# A helical minibinder against the phosphatase KdsC

We start with a 63-residue minibinder that lays its second and third helices against a mostly helical surface of its target, the 3-deoxy-D-manno-octulosonate 8-phosphate phosphatase KdsC from Heyndrickxia.

The target: MAKIKCIVMDVDGVLTDGRLIMEEDGQEWKAFHSMDGLGITLAKSAGIRFAIITGRKSGIVSRRAKELGIDEVHQGIRDKFTVFTELVSRFGLSFDETCYIGDDLNDLMIMREAGFLCAPRNAAKWVKQEADYVTEKNGGEGAVREVIDLILSRQYDYEKLALHFLYEKVELKQ

The starting design: MSLKEMLKAIYPKFSPTQQKMADLVFKMLDYIEENADNEDAEDEIEEIMEYIIFALDILFGNQ

Co-folded model of the target and the binder:
């Protein structure tokens, strides 16, 4: 199986638990798991690229993606497959070098083409049936971190990778 | 028993890579102690706490 060099993910139901939290004044809230963020920055230090493809548009997503250094962020997308195909080409990768994390029916076209298919525990049953790996954790509760840990542990010496990452973070702050 | 005391007791049982990671945990804990009253370091302390938790998870951690 090809080495994974890119992880592409949805937001709602993947980075979040999929719930919509709304206030009477029209404000919306999204809850992201901090350990997903740490996992993303760790994987980026190993040279893995990240992309988001989501059907909804949200300034909160833009802000979180910027904080994490997500390489490409595509919001308001109806045709996820076309966007996925184009970004894989821009990265110079084959589909076999990509991991996709999806939770709902509009992810299925990508899931038939990506190299490693993941679904959170609380994803739609049909999506989980197509996945190569279904996480033990729900979306928004560390599912993305779980996928990242799995990939990194298969492809690298995880303890040494984590040590080098921490050295860089601690040395830069001293 | 404090976290530092527990880590010191277990330290000789760690591998060389794990000992280097524990050394970083000691350094991060010292930073937090030295900056406990520094209002301007609050965001950095939160980030460092995340790194400590990550390191401890690896040292004592779940496979």
């Amino acid at each position: 199986m090809a080495k994974i060099k890119c992880i592409v993910m949805d937001v709602d139901g993947v980075l979040t638990d999929g719930r919509l939290i709304m206030e009477e004044d029209g404000q919306e809230w999204k809850a992201f798991h901090s350990m997903d963020g740490l996992g993303i920055t760790l994987a980026k230090s190993a040279g893995i690229r990240f992309a988001i493809i989501t059907g909804r548009k949200s300034g909160i997503v833009s802000r979180r993606a910027k904080e994490l250094g997500i390489d490409e962020v595509h919001q308001g997308i109806r045709d996820k497959f076309t966007v996925f195909t184009e970004l894989v080409s821009r990265f110079g990768l084959s589909f076999d070098e990509t991991c996709y994390i999806g939770d709902d029916l509009n992810d299925l076209m990508i899931m038939r083409e990506a190299g490693f298919l993941c679904a959170p525990r609380n994803a739609a049953k049909w999506v989980k049936q197509e996945a190569d790996y279904v996480t033990e954790k729900n979306g928004g509760e560390g599912a993305v971190r779980e996928v990242i840990d799995l990939i990194l542990s298969r492809q690298y010496d995880y303890e040494k990778l984590a040590l080098h990452f921490l050295y860089e973070k601690v040395e830069l702050k001293q | 028993m404090s976290l530092k005391e527990m880590l010191k007791a277990i330290y000789p049982k760690f591998s060389p890579t794990q000992q280097k990671m524990a050394d970083l945990v000691f350094k991060m804990l010292d930073y937090i102690e030295e900056n406990a009253d520094n209002e301007d370091a609050e965001d950095e302390i939160e980030e460092i706490m995340e790194y400590i938790i990550f390191a401890l998870d690896i040292l004592f951690g779940n496979q």

Every structure and change in binding here is computed, and none is measured in the lab.

On binder helix 2, Thr17, Lys20, Met21, Leu24 and Met28 follow the target from Glu159 to Val170, and Lys27 pairs with target Glu171. On helix 3, Glu44, Glu47 and Ile48 gather around target Lys173, Tyr51 and Phe54 reach target Leu38 and Leu166, and Ile58 meets target Tyr158.

## The surface around target Leu166

We begin with L24K/F54K, one edit on each contacting helix, and predicted affinity is far lower. Binder Leu24 normally rests on target Leu166, Tyr167 and Val170, while binder Phe54 sits among target Leu38, Leu42, Arg145, Ala162 and Leu166. With the lysines, the binder cannot be placed reliably. Burying charge against largely nonpolar groups is probably costly, though we cannot divide the blame. The starting design remains our reference, the best so far, on which each round builds.

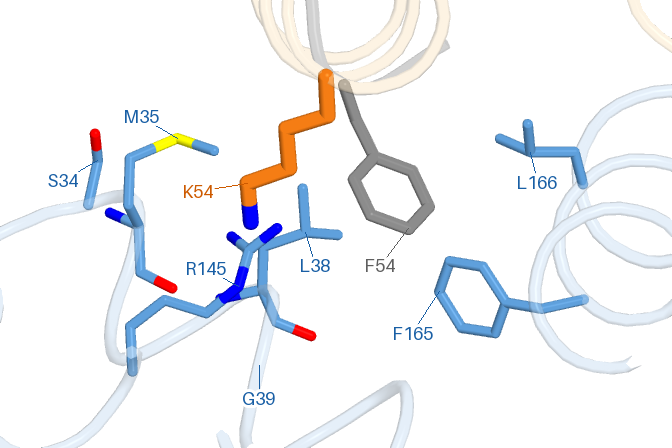
F54K, overlaid on the earlier pose near target Leu38, Arg145, Phe165 and Leu166, with the old side chain gray, the new one orange and target residues blue. Dashes in these pictures mark polar contacts in a single prediction; some don't hold up in repeat predictions, and the text doesn't count them.

Next, Y51L on helix 3 is predicted to be harmless. The leucine keeps the tyrosine's contacts with target Leu166 and Lys169 but gives up Leu38, apparently at little cost. With nothing gained, we keep the reference.

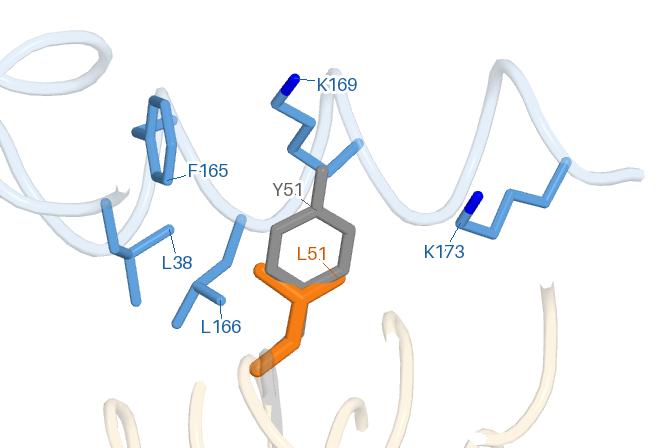
Y51L beside target Leu38, Leu166 and Lys169.

With M21Q, on helix 2, the design is expected to be a much weaker binder. The methionine lies against target Ala162, Leu163 and Leu166, and with glutamine no convincing complex emerges. The side chains are similar in length, so the likely trouble is a polar amide on a greasy patch. The edit is dropped.

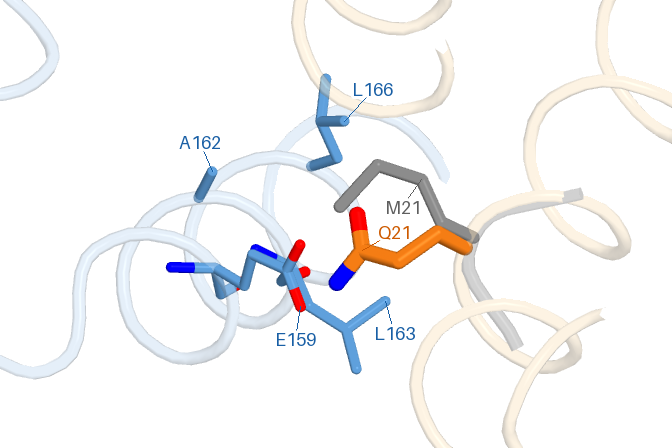
M21Q, overlaid on the earlier pose, with target Ala162, Leu163 and Leu166.

One turn along, L24M leaves predicted affinity about the same. Methionine covers target Leu166, Tyr167 and Val170 as leucine does, and binder Gln18 picks up a contact with target Glu159. Another nonpolar side chain of similar size seems to serve equally well, and the reference keeps leucine.

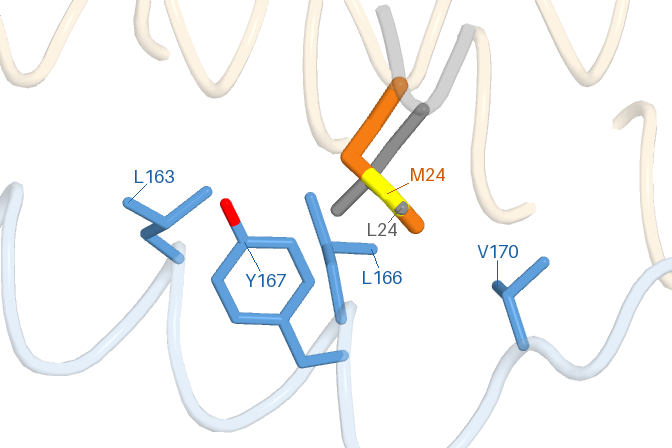
L24M with target Leu166, Tyr167 and Val170.

Back at position 21, we try M21I, and predicted affinity is higher. Isoleucine holds on to target Leu163 but loses Ala162 and Leu166. Meanwhile, binder Ile58 reaches target Ala162, and binder Gln18 meets target Glu159. Perhaps the shorter, stiffer side chain, still nonpolar, lets both helices settle more favorably. This design becomes the reference.

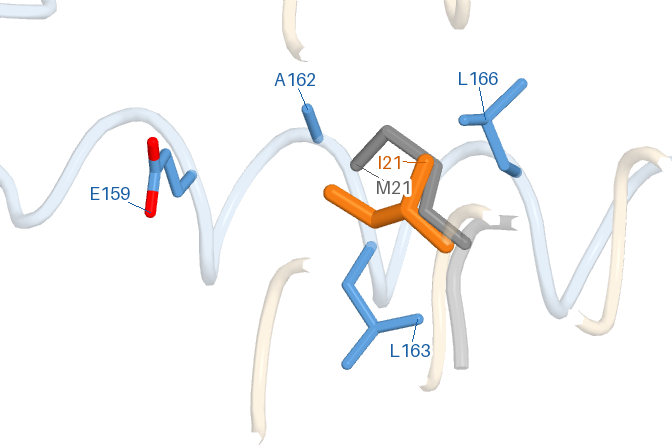
M21I with target Glu159, Ala162, Leu163 and Leu166.

## Helix 3 opposite target Leu38

The pair E50L/Y51L makes no real difference to predicted affinity. Binder Glu50 only grazes target Ser34 and Leu38, whereas leucine there rests on Ser34, and binder Ile53 gains target Met35. Position 51 again loses target Leu38. The added packing brings no net benefit, so neither edit goes forward.

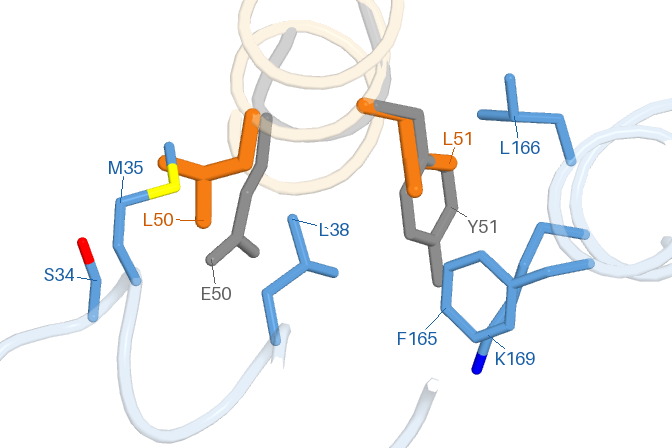
E50L/Y51L with target Ser34, Met35, Leu38, Leu166 and Lys169.

The following round, I10V/Y51D, is predicted to be harmful. Position 10, on binder helix 1, has no lasting target contact before or after. Aspartate at 51 forms a salt bridge with target Lys169, as binder Glu47 now does, but the packing against target Leu38 and Leu166 disappears. That trade plausibly explains the loss, although the valine may contribute. We set both aside.

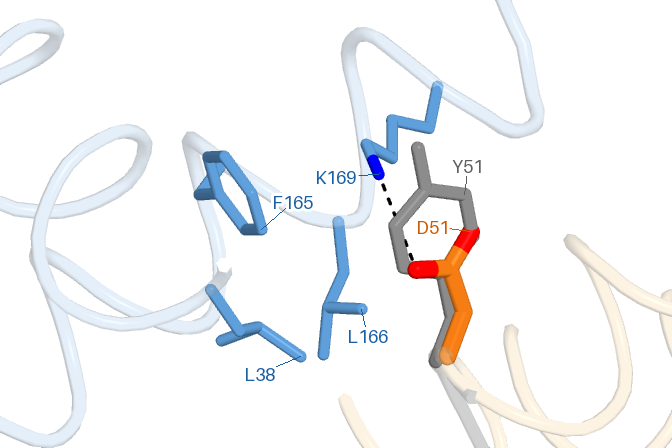
Y51D with target Leu38, Leu166 and Lys169.

For F54N on its own, predicted affinity is far lower. In the reference, the ring nestles among target Leu38, Leu42, Arg145, Ala162, Phe165 and Leu166. With asparagine, the binder's placement becomes uncertain. A small polar group presumably cannot fill this mostly hydrophobic pocket, and phenylalanine stays.

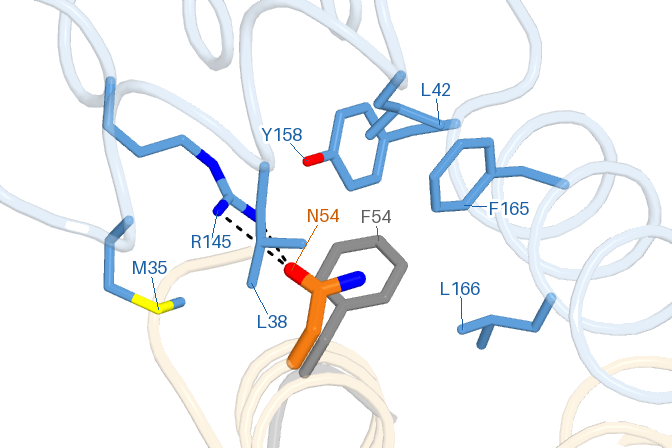
F54N with target Leu38, Leu42, Arg145, Phe165 and Leu166.

Now Y51L returns, this time in the design carrying Ile21, and is predicted to be harmless. Once more, target Leu166 and Lys169 stay in contact while Leu38 is released. The reference is unchanged.

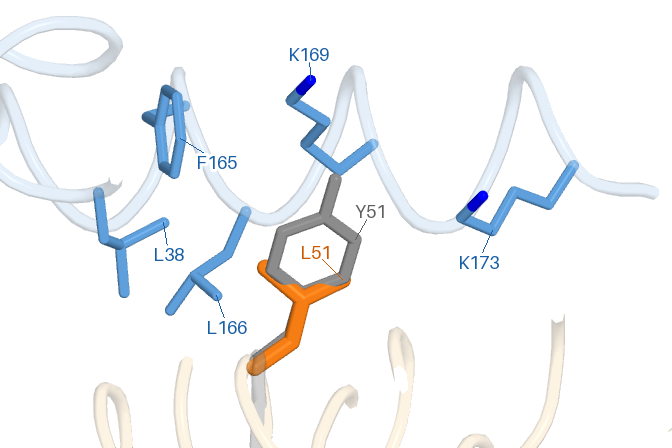
Y51L with target Leu38, Phe165, Leu166 and Lys169.

## Along the target helix from Leu163 to Glu171

On helix 2, K20E reverses a charge, and predicted affinity holds steady. Lysine and glutamate both lean on target Leu163, which suggests that the contact uses the side chain's hydrocarbon stem more than its charged tip. We retain lysine.

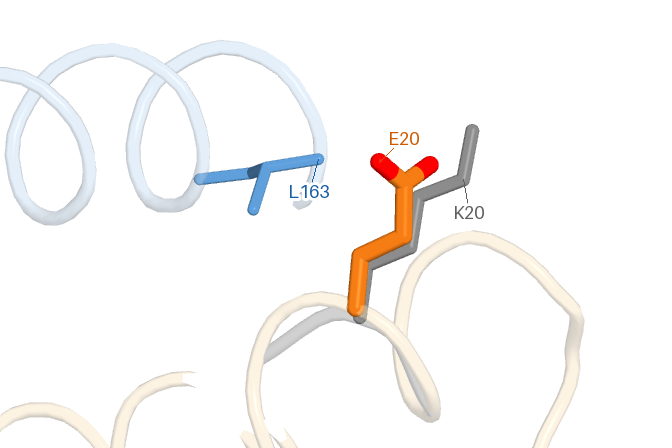
K20E beside target Leu163.

On helix 3, Y51F removes a hydroxyl, and we expect a much weaker binder. Where tyrosine touches target Leu38, Leu166 and Lys169, the phenylalanine variant has no dependable arrangement to inspect. You might conclude that the hydroxyl is essential, but leucine lacks it too and is tolerated. The contacts do not explain this result, and tyrosine stays.

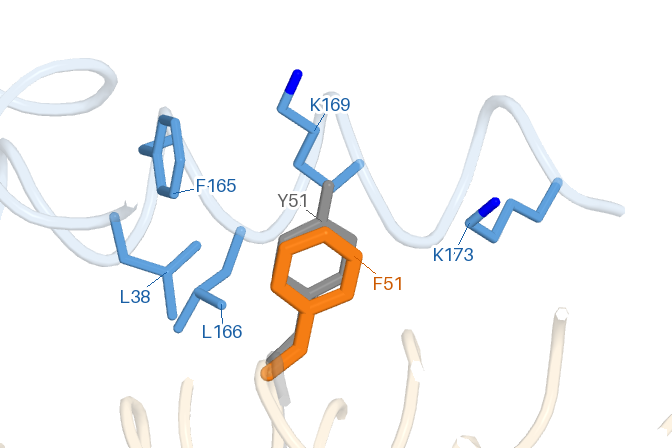
Y51F with target Leu38, Leu166 and Lys169.

Then comes K27R on helix 2, with predicted affinity essentially unchanged. Arginine preserves the lysine's salt bridge to target Glu171 and its contact with Val170, though it no longer packs against Glu171. Binder Glu44 also pairs with target Lys173. Either positive side chain seems adequate, and we continue with lysine.

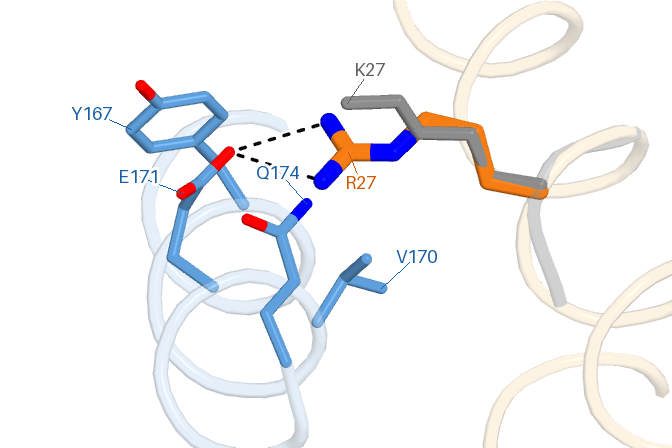
K27R with target Tyr167, Val170 and Glu171.

At position 51, Y51E is predicted to be very harmful. Glutamate touches target Lys169 and forms a salt bridge with target Lys173, while binder Glu47 pairs with Lys169. Yet, as with aspartate, contact with target Leu38 and Leu166 is lost. The new ion pairs apparently cannot replace that nonpolar packing, so the edit is discarded.

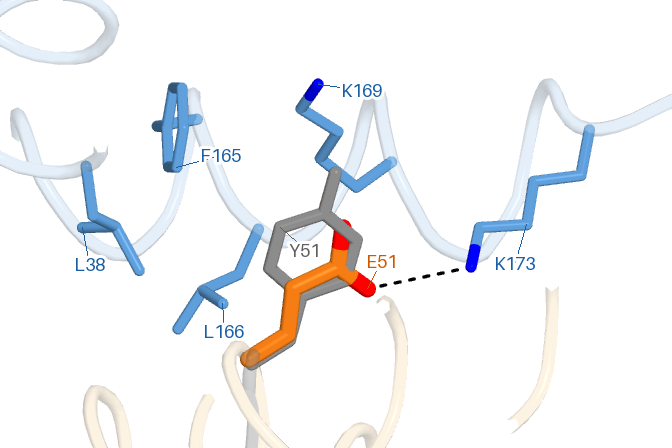
Y51E with target Leu38, Leu166, Lys169 and Lys173.

## The edges near target Glu159 and Lys169

With T17V/Q18K, early in helix 2, the design is expected to be a stronger binder. Valine keeps the threonine's contacts with target Glu159, Lys160 and Leu163, offering a methyl in place of a hydroxyl. Lysine replaces the glutamine's hydrogen bond to target Glu159 with a salt bridge. Charge pairing, greasier packing or both could be responsible, and the edits enter the reference together.

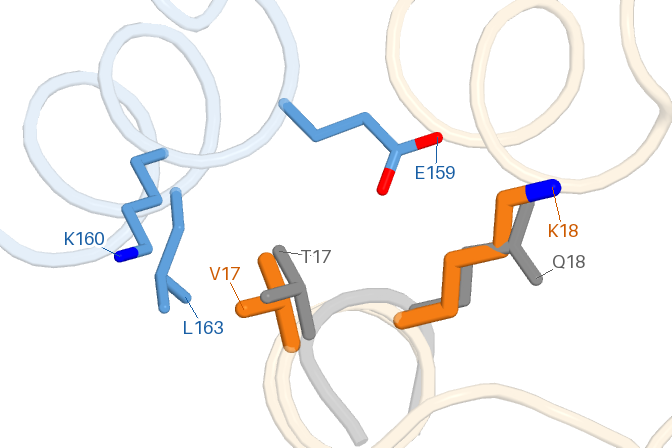
T17V/Q18K with target Glu159, Lys160 and Leu163.

Nearby, K20R leaves predicted affinity where it is. Arginine rests on target Leu163 just as lysine does, and binder Glu44 gains a contact with target Lys173. Again the tip of this side chain seems to matter little, and the reference stands.

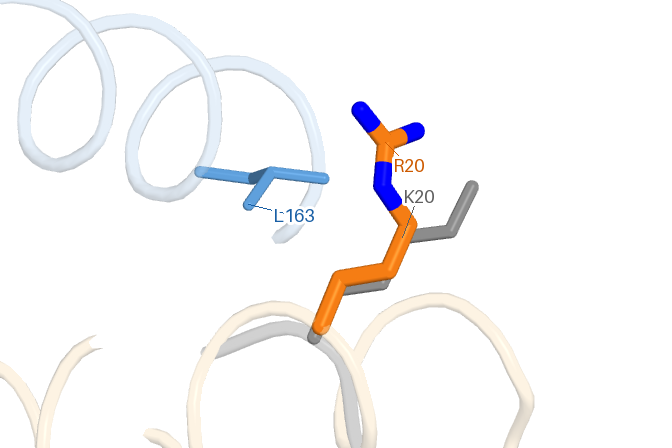
K20R beside target Leu163.

On helix 3, I48Y is predicted to be helpful. By now, binder Ile48 has no consistent target contact, and the tyrosine only brushes target Lys169 and Val170. Binder Phe54 also loses its contact with target Arg145. The larger ring might shelter the edge of the interface, but these contacts do not really account for the gain. We carry the edit forward.

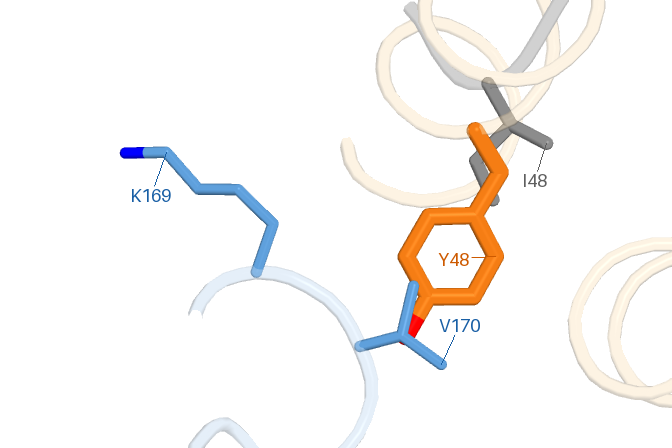
I48Y with target Lys169 and Val170.

## The whole interface

The best design overall carries T17V/Q18K/M21I/I48Y. Its predicted affinity is far higher than that of the start, and its interface is modelled with confidence.

Its sequence: MSLKEMLKAIYPKFSPVKQKIADLVFKMLDYIEENADNEDAEDEIEEYMEYIIFALDILFGNQ

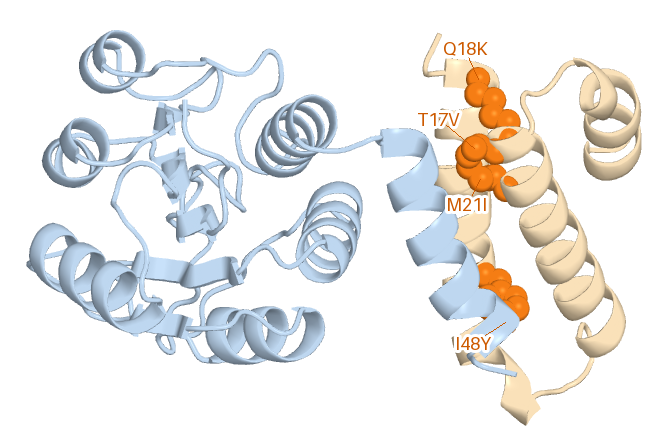
The whole final complex, with the target pale blue, the binder pale orange and side chains that differ from the start as orange spheres.

So what does this target want? The predictions favor a nonpolar center, with binder Phe54 in the pocket by target Leu38 and Leu166, isoleucine at binder position 21 against target Leu163, and leucine or methionine at binder position 24. At binder position 51, they accept tyrosine or leucine, both of which touch target Leu166.

Around that center, they favor binder Val17 and Lys18, taken together, beside target Glu159, and tyrosine at binder position 48. Lysine or arginine at 27 pairs with target Glu171, while position 20 tolerates either charge.

They argue against glutamine at 21, asparagine and probably lysine at 54, and acidic residues at 51, even when new salt bridges form. They also disfavor phenylalanine at 51, however conservative that edit looks.